# Mutating a minibinder against a Spirochaetota disulfide oxidoreductase

Target, a disulfide oxidoreductase from unclassified Spirochaetota: MPNNKIHKDMTFGDLLRRFPEAGEILMNYGMHCIGCHIAVTETLAQGARAHGMDDKTIEQMIQDLNALAVN

Starting binder, 90 residues: SPENEALLREFFEKYGDIPKRILREALRAAGGDSEKAREYLGREAMRIFERAKKAGRKLTKEERREFTAFVFLHINWPENEEEFRRVARD

Backbone model:
């Protein structure tokens, strides 16, 4: 069964509680606010757009995150 | 909650002695202050990544484990502070 547990409307808090290894991927995409608790309540889409990511890049990040979660 | 307890158990089993060392470090640096300890955890995660980026290299396996542990403890601090303090004392 495909594992697409991570989606753009999930919050950083939900993501990092369940998959803390996602932190490095987020940082590689320029999501440097992981160390700030305010980002915990933002959705992945909100944070990515705040960092200037277009929809194509957001989709690629979500794919990378889901690939990590499977393994 | 049962889900929270399972997440903590899995994390502590997977990361060995790293979380205890990191929690002791954070509490010592913060003088025991809760908010400062949590802020320390987040800053140290950023420092690990930024140091490697500045050096033009990837995180080592150990740095990746430490980075991930700092992130987990930072994110989970507000709901689990009492347990994290207990772990640091053991």
């Amino acid at each position: 069964m495909p594992n697409n547990k991570i989606h753009k409307d999930m919050t950083f808090g939900d993501l990092l509680r369940r998959f803390p290894e996602a932190g490095e991927i987020l940082m590689n995409y320029g999501m440097h606010c992981i160390g700030c608790h305010i980002a915990v309540t933002e959705t992945l889409a909100q944070g990515a757009r705040a960092h200037g990511m277009d929809d194509k890049t957001i989709e690629q990040m979500i794919q990378d995150l889901n690939a990590l979660a499977v393994n | 909650s049962p889900e929270n307890e399972a997440l903590l158990r899995e994390f502590f089993e997977k990361y060995g002695d790293i979380p205890k060392r990191i929690l002791r470090e954070a509490l010592r640096a913060a003088g025991g202050d809760s908010e400062k300890a949590r802020e320390y955890l987040g800053r140290e995660a950023m420092r690990i990544f930024e140091r490697a980026k500045k050096a033009g290299r990837k995180l080592t396996k150990e740095e990746r484990r430490e980075f991930t542990a700092f992130v987990f403890l930072h994110i989970n601090w507000p709901e689990n502070e009492e347990e994290f303090r207990r772990v640091a004392r053991d």

The target site combined nonpolar helical residues (L16, P20, G23, M27, I34, G35), the charged R17, E21 and E24, and loop residues including H32. Binder helix 4 supplied most contacts: F67 lay against target G23, E24 and M27, V71 against target I34, and I75 against target L16. From helix 3, binder M46 and F49 also met target M27.

All structures and binding changes were computed, and none was confirmed by measurement. Each candidate was built from and compared with the incumbent, the best binder so far.

## 1. F67K

F67K was computed to be strongly unfavorable. The helix 4 phenylalanine had covered target G23, E24 and M27, and with lysine no reliable complex emerged. Burying a charge against glycine and methionine was probably too costly.

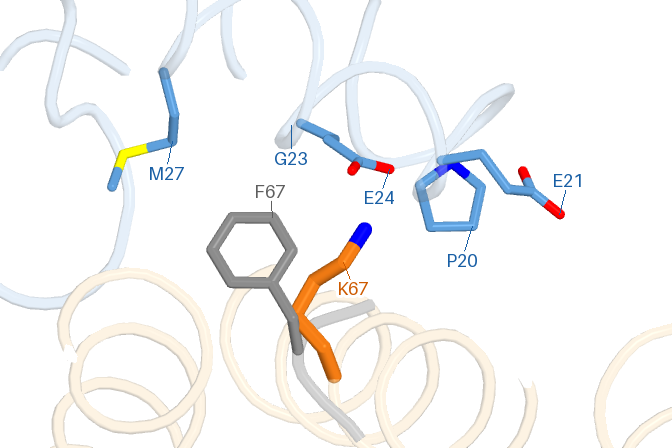
F67K near target G23, E24 and M27, with the old side chain gray, the new one orange and target residues blue. Each close-up shows one of several predicted models, with close polar atoms joined by dashes; the text follows the consensus of the predictions, so the two can differ.

## 2. K14F/R64F

K14F/R64F underperformed badly in silico. Binder K14 (helix 1) and R64 (helix 4) had formed salt bridges with target E21 and E24, respectively, and the mutant could not be placed with confidence. Phenylalanine cannot pair with an acid, though neither mutation could be blamed individually.

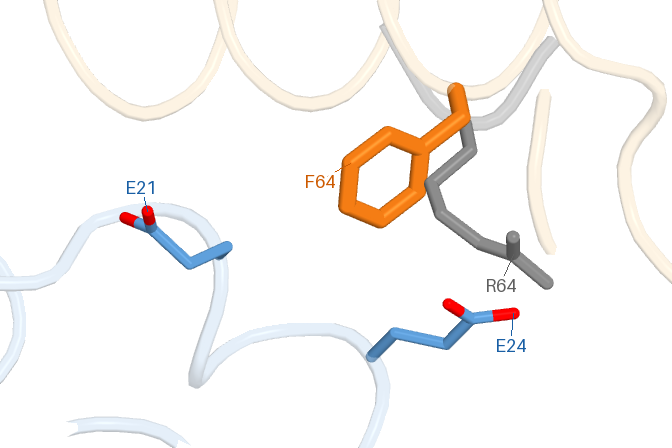
R64F beside target E21 and E24.

## 3. L59M/V71I

L59M/V71I was predicted to bind more tightly and became the incumbent. Binder loop residue 59 touched target E24 before and after. On helix 4, isoleucine kept valine's contact with target I34 and also reached L16, while binder H74 gained target C36. The extra carbon plausibly filled nonpolar space, but the two mutations were never separated.

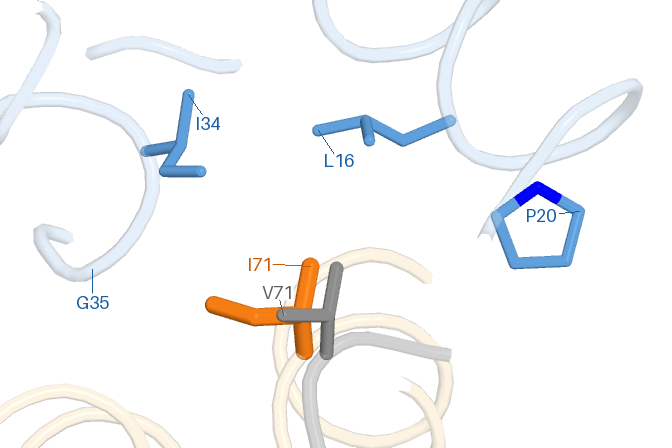
V71I among target L16, P20, I34 and G35.

## 4. M46F/F67Y

M46F/F67Y was predicted to be very harmful. Binder residue 46 kept target M27 but exchanged G35 for H32, and binder Y67 hydrogen-bonded to the backbone of target G23. Added bulk at either position, or the cost of burying a hydroxyl, may have outweighed that bond.

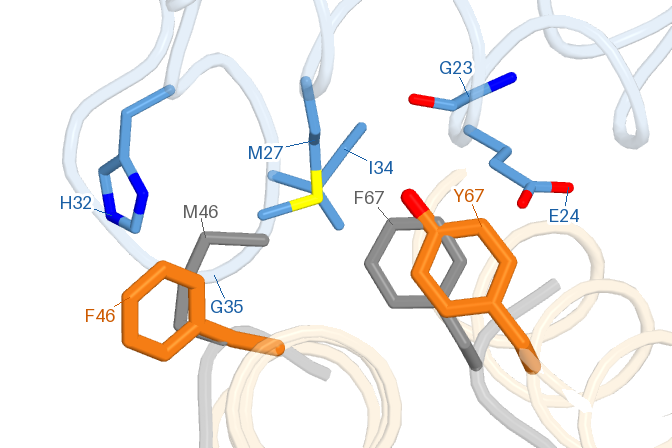
F67Y and M46F with target G23, M27, H32 and G35.

## 5. F67W/N76D

With F67W/N76D, predicted binding was much weaker. Tryptophan still covered target G23 and M27, and binder residue 76, also on helix 4, traded its hydrogen bond to target R17 for a salt bridge. These reasonable-looking contacts did not explain the loss.

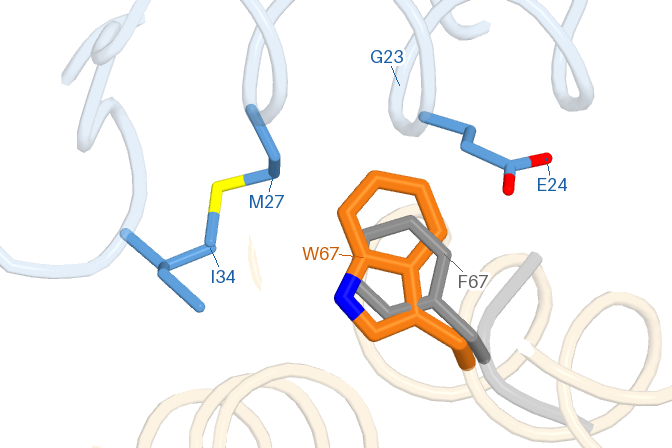
F67W against target G23, E24 and M27.

## 6. M46Q

M46Q was predicted to be harmless but offered no gain, so it was not kept. Glutamine held target M27 and let go of G35. A flexible side chain of similar length apparently sufficed here, even with a polar tip.

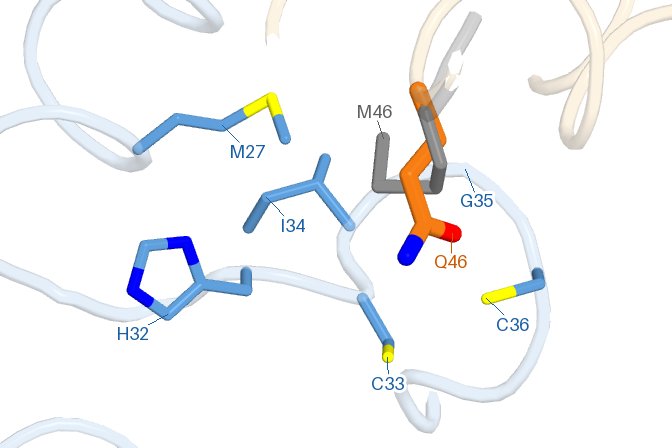
M46Q near target M27, H32 and G35.

## 7. T68V

T68V performed about as well as the incumbent in silico and was set aside. On helix 4, valine rested against target P20 and E21 as threonine had, although binder Y15 lost its hydrogen bond to target E21. The shared branched shape seemed to matter more than the hydroxyl.

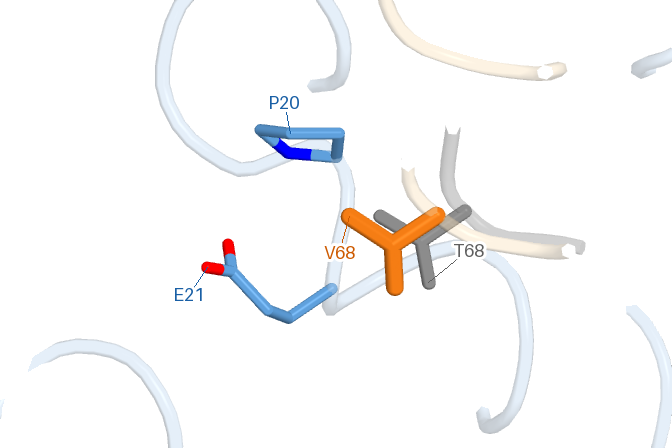
T68V beside target P20 and E21.

## 8. R38I/F67L

R38I/F67L was computed to be unfavorable. Binder R38 on helix 3 had leaned on target H37, whereas isoleucine found no stable partner. Leucine retained target G23 and M27 and added E24, but the binder shifted position. Either the lost arginine contact or the missing ring could have been responsible.

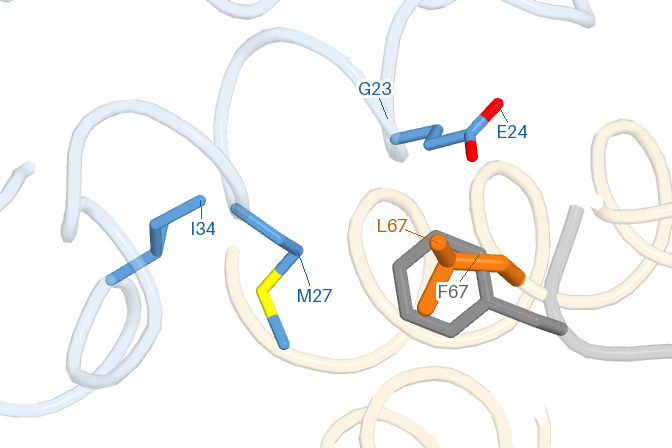
F67L with target G23, E24 and M27.

## 9. F49L/I71K

The F49L/I71K candidate was predicted to bind far more weakly. Binder F49 had touched target M27, and binder I71 had met target L16 and I34; the mutant had no dependable binding mode. A charge between those aliphatic residues was probably costly, though F49L may also have contributed.

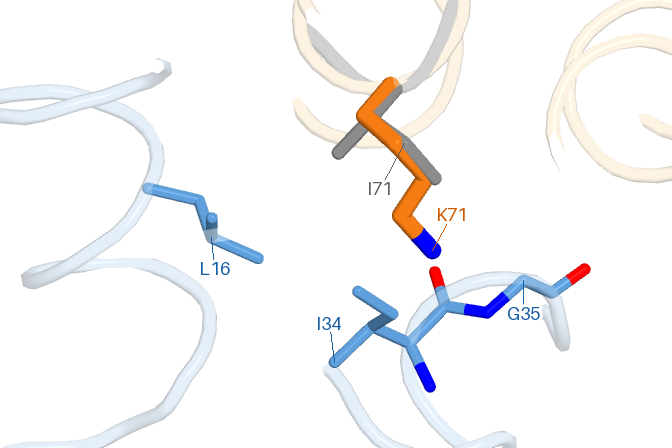
I71K laid onto the earlier design's pose, near target L16, I34 and G35.

## 10. F49T

F49T underperformed in silico. Threonine still reached target M27, while binder H74 lost target C36. Methionine associates well with aromatic faces, which a small polar side chain presumably could not replace.

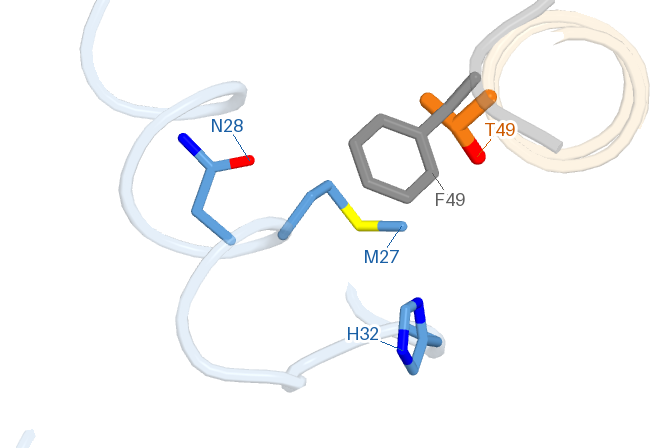
F49T near target M27, N28 and H32.

## 11. M46L/F67Y

The computed effect of M46L/F67Y was highly unfavorable. Leucine only grazed target M27 and lost G35, while tyrosine again bonded to the backbone of target G23. A second large loss involving F67Y cast suspicion on the hydroxyl, although binder position 46 had changed both times.

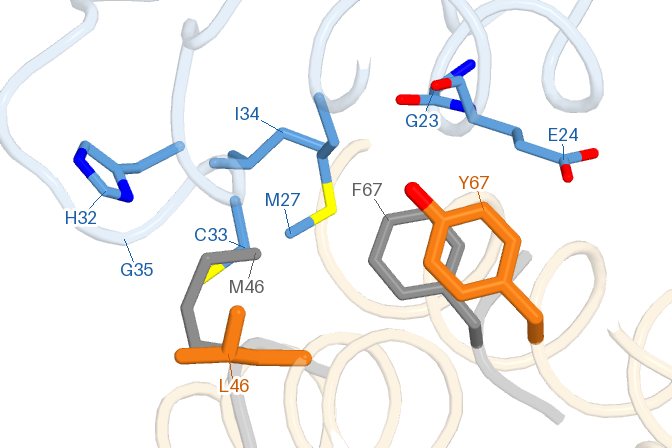
F67Y and M46L with target G23, E24, M27 and G35.

## 12. M46H/F49Q

M46H/F49Q was predicted to be severely harmful. Histidine left target M27 and G35 to hydrogen-bond with the backbone of target H32, and glutamine stayed against target M27. The new bond apparently could not repay the loss of nonpolar cover over that methionine.

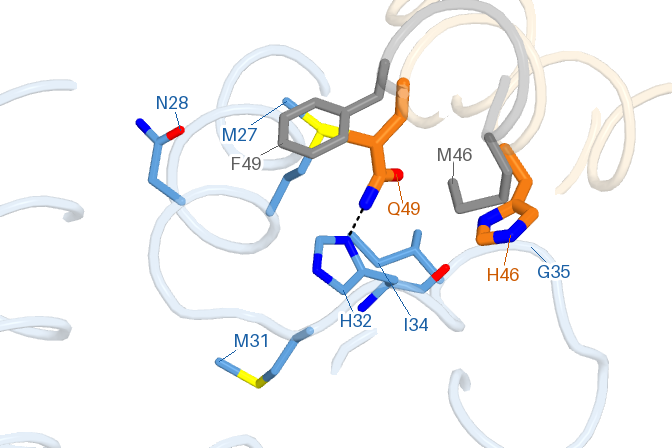
M46H and F49Q around target M27, N28 and H32.

## 13. F49L

On its own, F49L underperformed by a wide margin in silico. Leucine remained against target M27, but binder M46 lost that residue and binder I71 lost target I34. Hydrophobicity alone seemed insufficient; the ring may have supported neighboring contacts. This also meant that candidate 9 could not be blamed on its lysine alone.

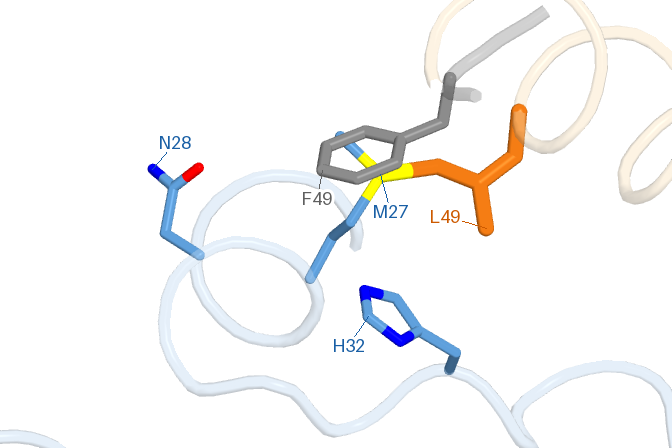
F49L beside target M27, N28 and H32.

## 14. G42S/I71M

Weaker binding was predicted for G42S/I71M. Binder G42 on helix 3 had only brushed target G35, whereas serine met target I34. Methionine kept target L16 and I34 and added P20 and G23. However, binder M46 and H74 lost target G35, and binder R64 lost its salt bridge, suggesting that the new contacts displaced useful ones.

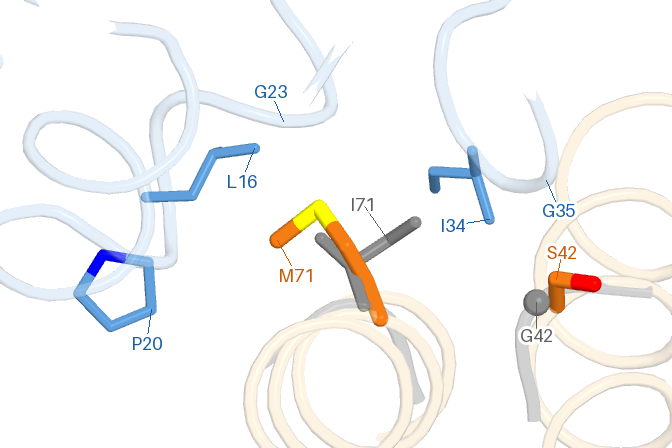
I71M and G42S among target L16, P20, G23, I34 and G35.

## 15. E50L

E50L was computed to be neutral and was not retained. Both side chains at this helix 3 position merely skimmed target H32, so their chemistry probably mattered little.

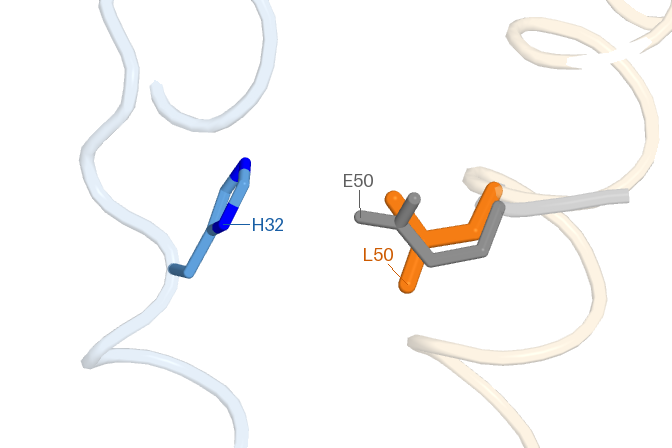
E50L next to target H32.

## 16. M46A/F49L

M46A/F49L was predicted to bind much more weakly. Alanine scarcely reached target M27 and lost G35, while leucine stayed on target M27. A salt bridge from binder E79 to target R17 brought no rescue. Since F49L alone had been similarly damaging, alanine's share was unclear.

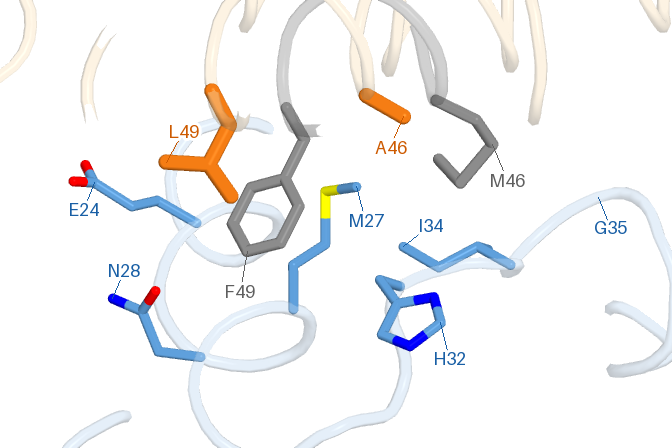
F49L and M46A with target M27, N28, H32 and G35.

## 17. I75F

I75F outperformed the incumbent in silico and replaced it. Isoleucine on helix 4 had contacted just target L16; phenylalanine spread across target G13, L16, R17, I34, I38 and V40. The ring likely filled a largely nonpolar hollow, outweighing losses such as the hydrogen bond from binder Y15 to target E21.

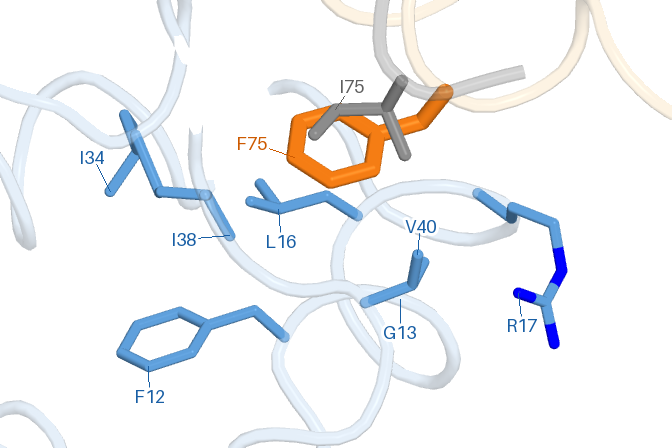
I75F among target G13, L16, R17, I34, I38 and V40.

## 18. R64M

R64M made no appreciable difference to predicted binding, and the incumbent stayed. Methionine lay against target E24 where arginine had formed a salt bridge, suggesting that this charge pair was dispensable.

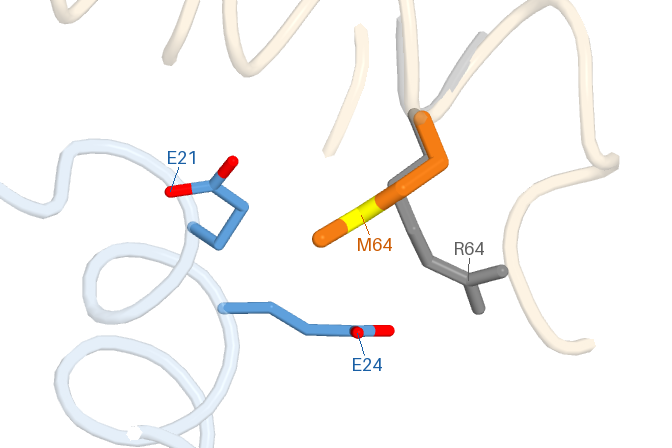
R64M beside target E21 and E24.

## The final design and what the target wants

The best design carried L59M/V71I/I75F and was predicted to bind far more tightly than the starting binder.

Final sequence: SPENEALLREFFEKYGDIPKRILREALRAAGGDSEKAREYLGREAMRIFERAKKAGRKMTKEERREFTAFIFLHFNWPENEEEFRRVARD

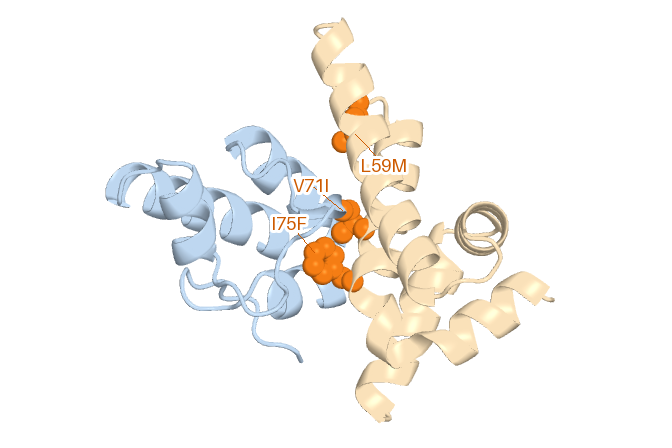
The final complex, with the target pale blue, the binder pale orange and the L59M, V71I and I75F side chains as orange spheres.

The predictions favored nonpolar packing from binder helices 3 and 4, built on three phenylalanines: F49 against target M27, F67 over target G23 and M27, and F75 among target L16, I34, I38 and V40. They also favored isoleucine at binder position 71, near target L16, though its benefit was seen only together with L59M.

Other binder positions were more forgiving. Glutamine at 46, leucine at 50, methionine at 64 and valine at 68 were each tolerated without gain.

The predictions argued against removing the ring at binder position 49 or placing lysine at 67. Tyrosine, tryptophan or leucine at 67, lysine or methionine at 71, and phenylalanine at 14 and 64 also fared poorly, though only double mutants tested them. Candidates that added hydrogen bonds or salt bridges while altering F49 or F67 all lost ground, so the computed preference was to preserve those rings and extend nonpolar contact from position 75.